# Reading a nanobody interface with a Clostridium botulinum DUF6809 protein

The target is a DUF6809 family protein from Clostridium botulinum: MSIKHNFNDMVHQILEEYSIEISQNDNYKKLVNEYDKVFEKISKCLSKENREMIYKLNEIEGNMSSISEKMIYEKGLKDGIELKNIVKIVS

The starting nanobody, numbered sequentially along its chain, is: QVQLQESGGGLVQAGGSLRLSCAASERLDNFKVVGWFRQAPGREREFLAQILLSDGFPYYAESVKDRTTISRDNAKNTVYLEMNNLNADDTGIYFCAAKLSVRGFSERNYAYWGQGTQVTVSS

A model of the two together, with the target as the first chain:
Amino acid sequence: MSIKHNFNDMVHQILEEYSIEISQNDNYKKLVNEYDKVFEKISKCLSKENREMIYKLNEIEGNMSSISEKMIYEKGLKDGIELKNIVKIVS
Amino acid sequence: QVQLQESGGGLVQAGGSLRLSCAASERLDNFKVVGWFRQAPGREREFLAQILLSDGFPYYAESVKDRTTISRDNAKNTVYLEMNNLNADDTGIYFCAAKLSVRGFSERNYAYWGQGTQVTVSS
């Protein structure tokens, strides 16, 4: 359905913009730096086969995060609409 | 400003090979990872391969691992992608990209992108 595809494209674009904002957060950058240090330290100690598995693990984690980010965003949008309706009824 | 430029695309016969180059305007060691993606018409961009620039360790998407090689030449600030046994499904725009972190495989984790080079596989 083209309306559904357009909405999915909009959400994708919004999450990309938020990803840029997140990447500039000081605490997030600190954690990314620590992630890289730990990842590289472990990688130095591994066989070729086990290094491939660490990259596969990183890939799976990234895919899981992408799914959860989209679901959380959509749920938050729905909850925000419902909260606005509740405030309207009570006020 | 960091710029990446792909070259080596064009028309290739089915069963043939491609050899793409990604030249960087700055030294490659300013990045942690360089990778290659492709996008077929009407489809989402697909990860193909990446290379860790500190020691040249490659990682490939499972779908292309058996016919793909990624490599680098630090003296020329260039990363290469070779792919053999091409078929029509390999037609698309091929992009190189660079990351400042080893974390993540999503295209949004790659901070710098080339403009892309068209590869067309004829039957």

Every structure and binding outcome here is a computed prediction, and nothing has been measured.

## CDR3 and CDR2 along the target's helices

What's the verdict on F105T+S106R? Favourable: predicted binding improves. In CDR3, F105 lies against target Y55, N58 and E59, while the smaller threonine touches only E59. Next door, S106 has no steady partner, but arginine reaches target S66 and hydrogen bonds to it. Binder E107 also stops crowding the like-charged target E16. The polar gains plausibly outweigh the lost packing, though neither mutation is tested alone. This variant becomes the incumbent, the best design so far and the base for further mutations.

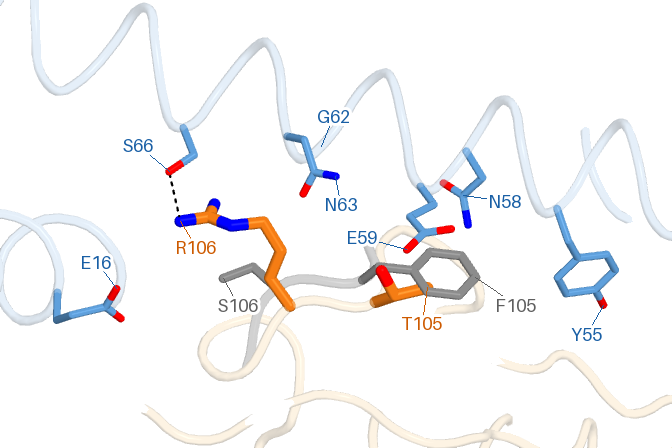
F105T+S106R near target Y55, E59 and S66, with old side chains gray, new ones orange and target residues blue. In every panel, a dashed line is a polar contact in that particular model; the discussion ignores those that don't recur across predictions.

What is the predicted binding consequence of Y59H+R106S? Decline. In CDR2, Y59 spreads across target E52, Y55, K56 and E59. Histidine keeps the hydrogen bond to E59 but rests only on Y55 and K56. Restoring serine at 106 gives up target S66, and framework K65 loses its salt bridge to target E52. Either mutation could be responsible, and neither is kept.

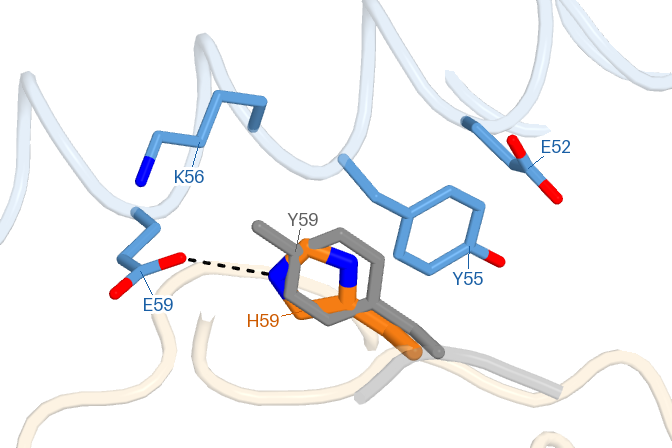
Y59H beside target E52, Y55, K56 and E59.

Does P58A+A111D undermine what the incumbent already does well? No, it builds on it, with better predicted binding. Neither CDR2 position 58 nor CDR3 position 111 steadily touches the target, before or after. Elsewhere, binder R108 stops leaning on target E16, and binder E107 is close to that acid again. The contacts don't explain the gain. Both mutations join F105T+S106R in the new incumbent.

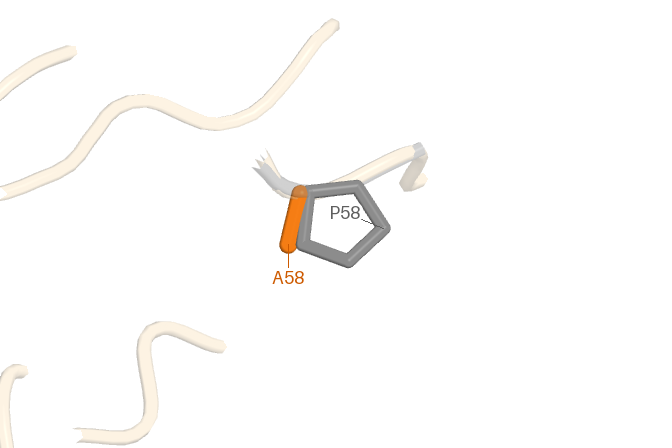
P58A, with no target residue close enough to be drawn.

## Around target R51 and Y55

How does F57I+Y59L fare? Unfavourably, with far weaker predicted binding. In CDR2, F57 covers target R51, E52 and Y55, whereas isoleucine reaches only Y55. Leucine at 59 holds none of the tyrosine's contacts, and the bridge from binder K65 to target E52 goes too. This surface seems to suit broad aromatic rings better than branched hydrocarbons. The incumbent stays.

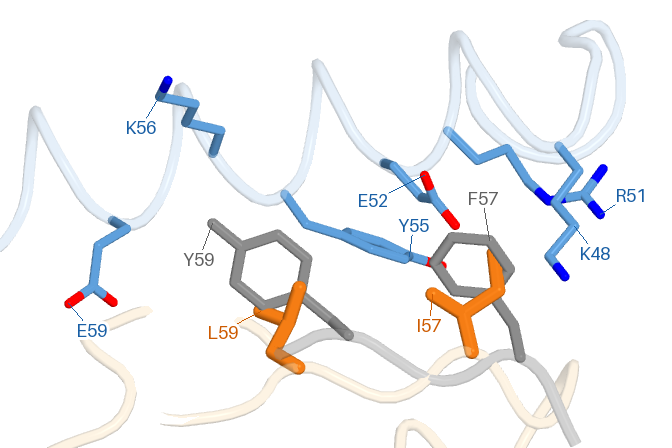
F57I+Y59L facing target R51, E52, Y55, K56 and E59.

Which word sums up modelled binding for D55G+G104Y? Decline, and a steep one. Glycine removes the salt bridge between CDR2's D55 and target R51. In CDR3, tyrosine at 104 keeps the backbone hydrogen bond to target N58 and adds packing against N58, E59 and G62. But the nanobody shifts, and its F57 trades target E52 and Y55 for S43 and K44. The missing charge or the added bulk could drive that movement, and the variant is dropped.

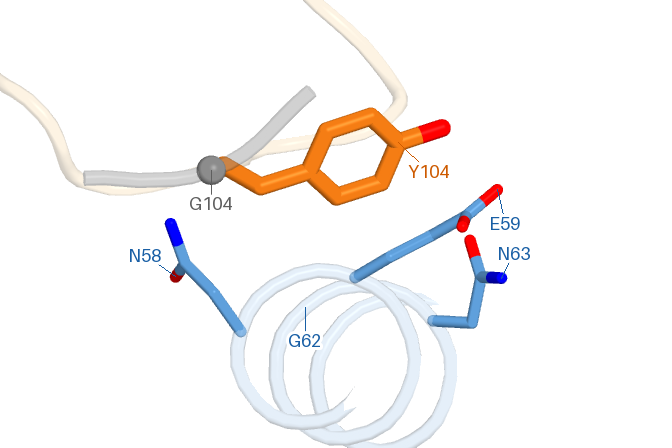
G104Y among target N58, E59, G62 and N63.

Does K32H+F57H undercut the incumbent's predicted binding? Yes, severely. In the incumbent, CDR1's K32 forms salt bridges with target D36 and E40, while F57 sits on target R51, E52 and Y55. The variant cannot be placed reliably on the target, so there are no new contacts to read. Histidine is mostly uncharged at neutral pH and more polar than phenylalanine, which may make it a poor substitute at both sites. Neither mutation carries forward.

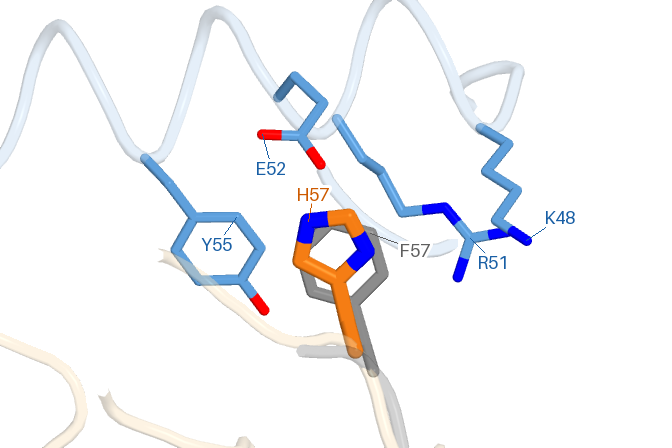
F57H with target K48, R51, E52 and Y55.

What's the verdict on F57V+R106Y? Unfavourable, with much weaker binding expected. Valine still meets target R51 and Y55 but misses E52. In the incumbent, R106 lies along target G62 and S66 and hydrogen bonds to N63 and S66. Tyrosine preserves that packing without either bond, and binder K32 loses its bridge to target D36. Merely occupying these sites appears insufficient, so the incumbent stands.

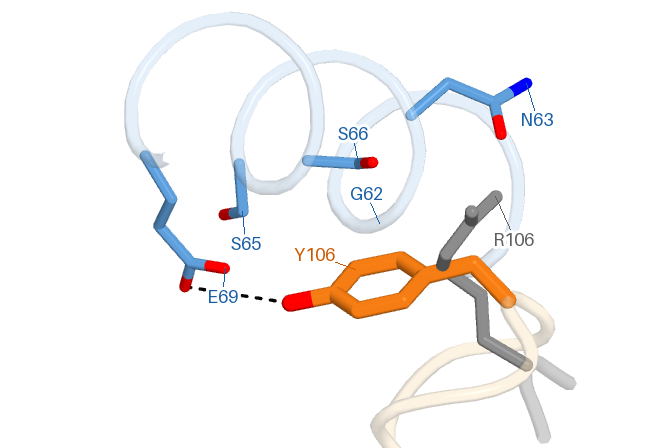
R106Y near target G62, N63, S66 and E69.

What does F57D+G104Y do to predicted binding? Decline, by a wide margin. Aspartate at 57 gains a salt bridge to target R51 and a hydrogen bond to target Y55, but gives up the ring's contact with E52. Tyrosine at 104 presses against target N58, E61, G62 and S65, while binder K32 lets go of target D36. New contacts may not repay the cost of pulling a charge out of water or replacing a flexible glycine. The variant is set aside.

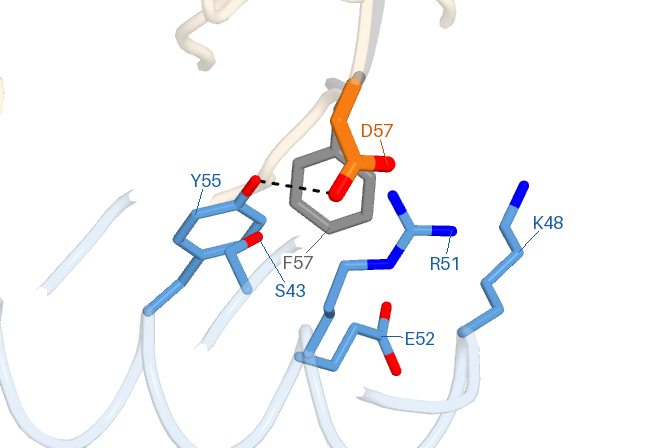
F57D beside target R51, E52 and Y55.

## Around target Y35 and D36

Does Y59D+R103V undermine the incumbent's strengths? Yes, modelled binding falls sharply. Aspartate at 59 has no steady contact, perhaps because target E52 and E59 repel it. In CDR3, R103 rests on target Y35 and hydrogen bonds to Y28; valine touches target V32 and Y35 but cannot make that bond. The binder also moves, and its F57 leaves target R51. The incumbent is unchanged.

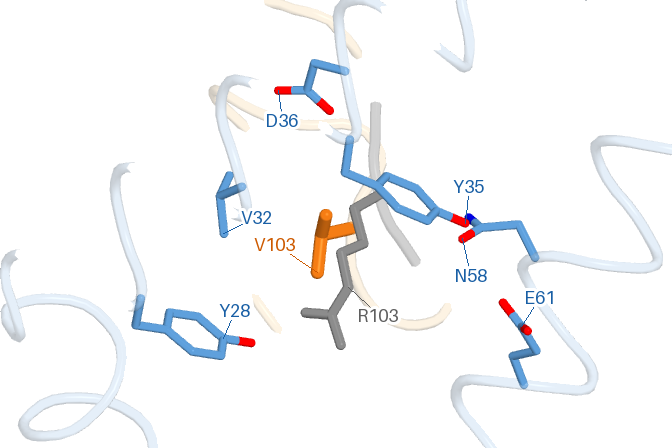
R103V near target Y28, V32 and Y35.

How does D55L+V102T come out? Unfavourably, with far weaker computed binding. Leucine at 55 exchanges the salt bridge to target R51 for contact with target K44. In CDR3, V102 nestles against target D36, F39 and E40, with backbone hydrogen bonds to D36 and N58. Threonine keeps those bonds and adds another to D36, but no longer touches E40. The broken salt bridge and a more polar side chain beside target F39 are both plausible costs. Neither mutation is kept.

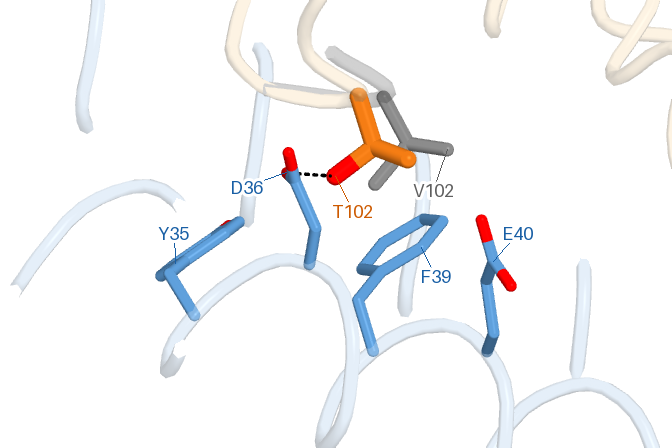
V102T among target Y35, D36, F39 and E40.

What is the predicted binding consequence of R103L+R108G? None. Leucine stays on target Y35 while giving up the hydrogen bond to Y28. Further along CDR3, R108 touches target S19 and forms a salt bridge with E69; glycine replaces these with a backbone hydrogen bond to S19. Binder V102 also picks up target Y35. Neither arginine looks essential, although gains may be masking losses. With the two designs about level, the incumbent stays.

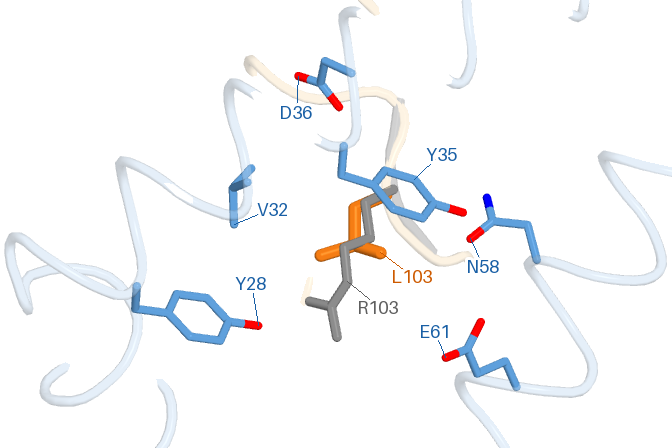
R103L beside target Y28, V32 and Y35.

Does R103Y+E107Y erode what the incumbent does well? Yes, predicted binding is weaker. Tyrosine at 103 contacts target V32 and Y35 without bonding to Y28. At CDR3 position 107, tyrosine lies against target E16 and removes a pairing of like charges. Meanwhile binder R106 swaps its hydrogen bonds to target N63 and S66 for a salt bridge with E69. The lost bonds may outweigh any relief from repulsion, and the variant is dropped.

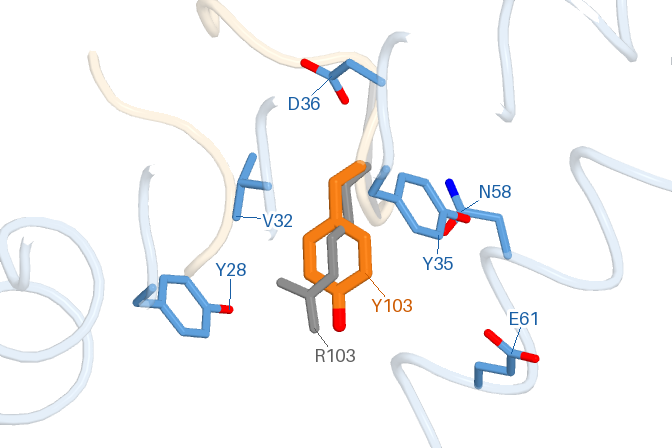
R103Y near target Y28, V32, Y35 and D36.

## Across the three loops

What's the verdict on L52F+F57Y? Unfavourable, with weaker modelled binding. In CDR2, L52 only grazes target R51 and Y55, and phenylalanine makes fuller contact with Y55. Tyrosine at 57 retains target R51 and Y55 but loses E52, and binder K32 loses its bridge to target D36. The setback is milder than in the other variants so far that replace F57, perhaps because a six-membered ring survives. The incumbent holds.

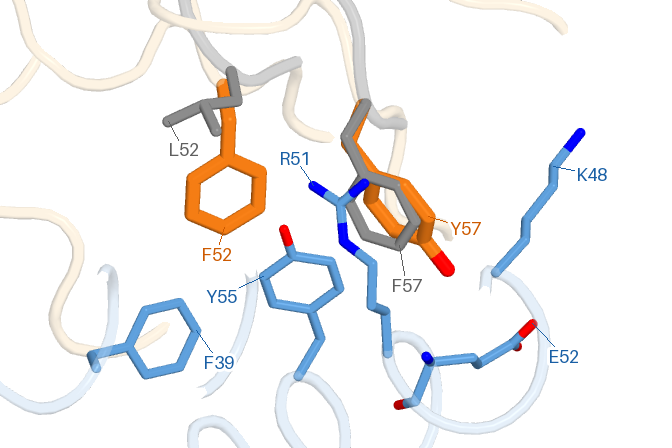
L52F+F57Y with target F39, R51, E52 and Y55.

Which word describes expected binding for K32I+Y59L? Decline, and a large one. Isoleucine has no charge to offer target D36 and E40, and makes no steady contact. Leucine at 59 touches target E52 and Y55 this time, but loses K56 and E59. Binder R106 turns from target G62, N63 and S66 to form a salt bridge with E59. Both mutations remove polar links to acidic residues, a likely cost, and neither is kept.

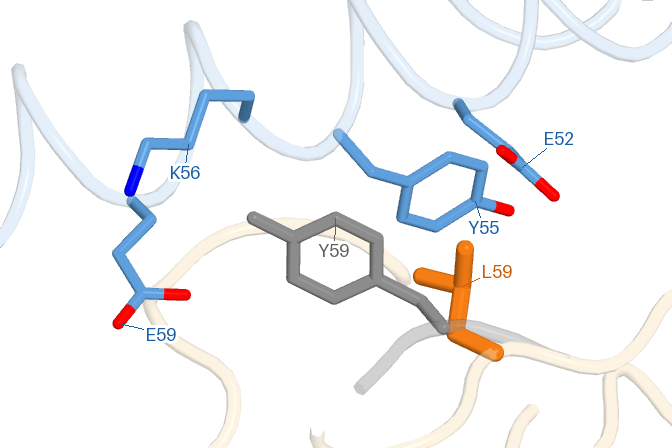
Y59L facing target E52, Y55, K56 and E59.

Does V102F+R103I undermine the incumbent? Yes, computed binding weakens. Phenylalanine at 102 keeps the same partners and backbone bonds as valine, while isoleucine at 103 meets target V32 and Y35 and forfeits Y28. Binder K32 loses its salt bridges to both target D36 and E40. The larger ring may crowd the lysine away from the acids they share, though this pair cannot establish that. The incumbent remains.

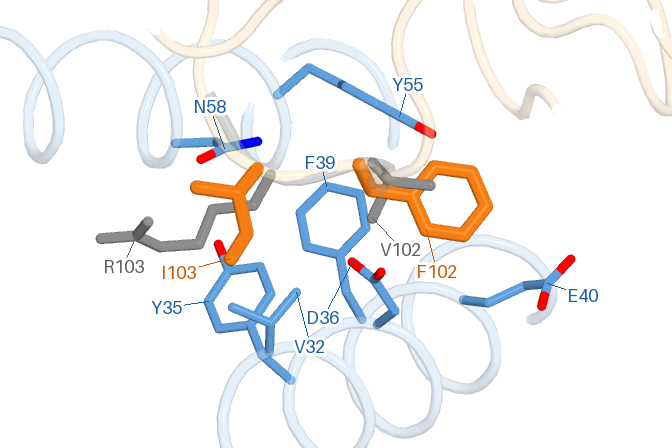
V102F+R103I near target V32, Y35, D36, F39 and E40.

How does F57L+R103Q fare? Unfavourably: predicted binding is far weaker. The mutations remove the ring that covers target R51, E52 and Y55 and the arginine that reaches target Y28. No dependable binding arrangement emerges, so contacts cannot explain the result. Because R103 is replaced without a net penalty in R103L+R108G, suspicion leans toward F57L, but glutamine need not behave like leucine. The variant is discarded.

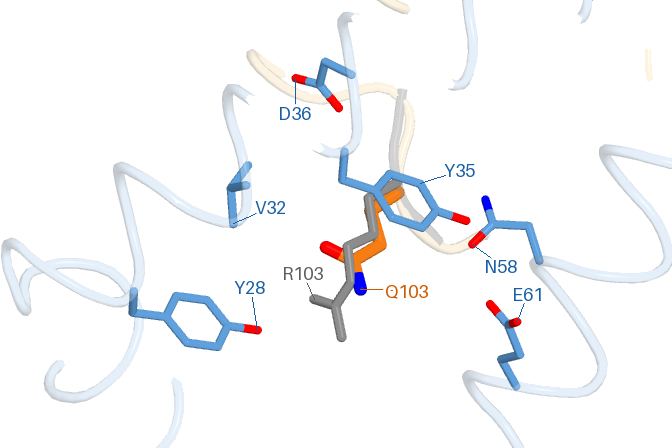
R103Q with target Y28, V32 and Y35.

What is predicted for binding with D55N+R106I? Decline, again a steep one. Asparagine resembles aspartate in shape but lacks its charge, and the link to target R51 disappears. Isoleucine at 106 touches only target G62 and has no side-chain donors for N63 or S66. Binder F57 also slips off target E52. The lost polar interactions probably matter, in unknown shares, and the incumbent stays.

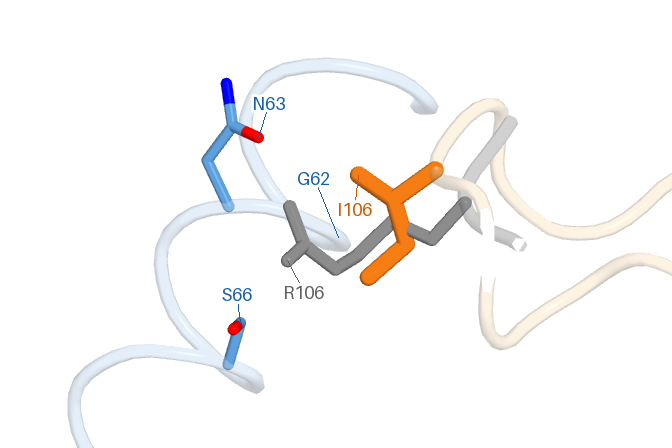
R106I beside target G62, N63 and S66.

Does F57Q+R103M undercut what the incumbent does against the target? Yes, modelled binding is much weaker. Glutamine hydrogen bonds to target R51 and rests on R51 and Y55, but misses E52. Methionine lies against target V32 and Y35 without the bond to Y28. Binder K32 loses its bridge to target D36, and binder Y59 its packing against target E59. A new polar bond again seems a poor trade for the ring at 57, and neither mutation is kept.

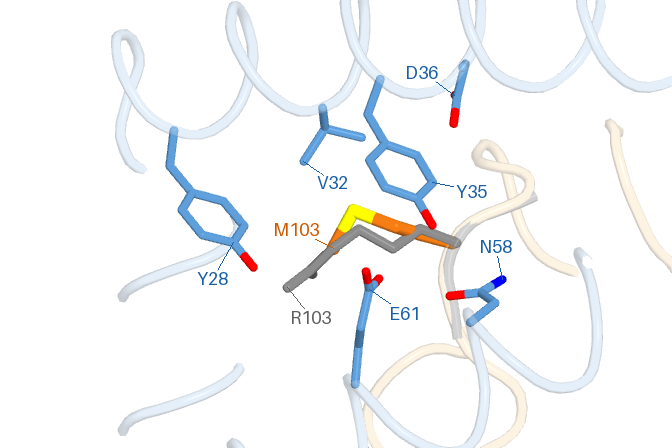
R103M near target Y28, V32 and Y35.

## The whole interface

The best design carries P58A+F105T+S106R+A111D. It is predicted to bind far better than the starting nanobody, with moderate confidence in the modelled interface.

Its sequence is: QVQLQESGGGLVQAGGSLRLSCAASERLDNFKVVGWFRQAPGREREFLAQILLSDGFAYYAESVKDRTTISRDNAKNTVYLEMNNLNADDTGIYFCAAKLSVRGTRERNYDYWGQGTQVTVSS

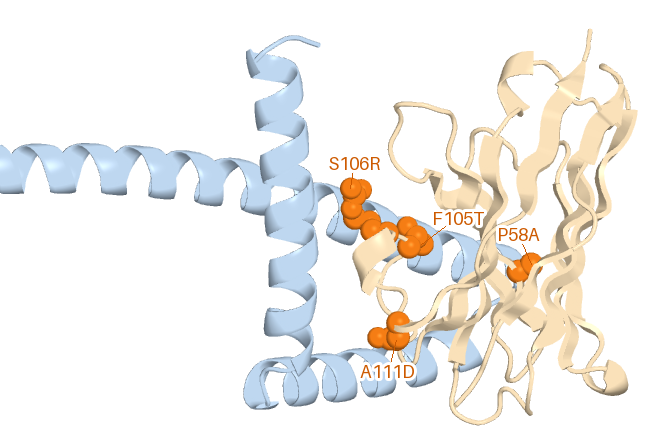
The final complex, with the target pale blue, the binder pale orange and side chains that differ from the start as orange spheres.

What does this target want from a binder? Every variant changes two residues, so preferences at single positions are inferences. In CDR2, the predictions favor phenylalanine at 57 and tyrosine at 59, spread over target Y55 and its charged neighbours. Around those rings they favor complementary charges: binder D55 for target R51, binder K65 for target E52, and binder K32 for target D36 and E40.

In CDR3, they favor a compact valine at 102 and glycine at 104, whose backbones both bond to target N58. Threonine at 105 does well together with arginine at 106, a long hydrogen bond donor that reaches target N63 and S66. Positions 103 and 108 show some latitude, accepting leucine and glycine as a pair, while binder A58 and D111 help jointly for reasons the contacts don't reveal.

The predictions argue against replacing either CDR2 ring, removing the charge from binder K32 or D55, or adding bulk at 102 or 104. They also argue against judging a mutation by its new contacts alone, since many of the variants with weaker predicted binding gain one locally while loosening binder K32's hold on the target's acids.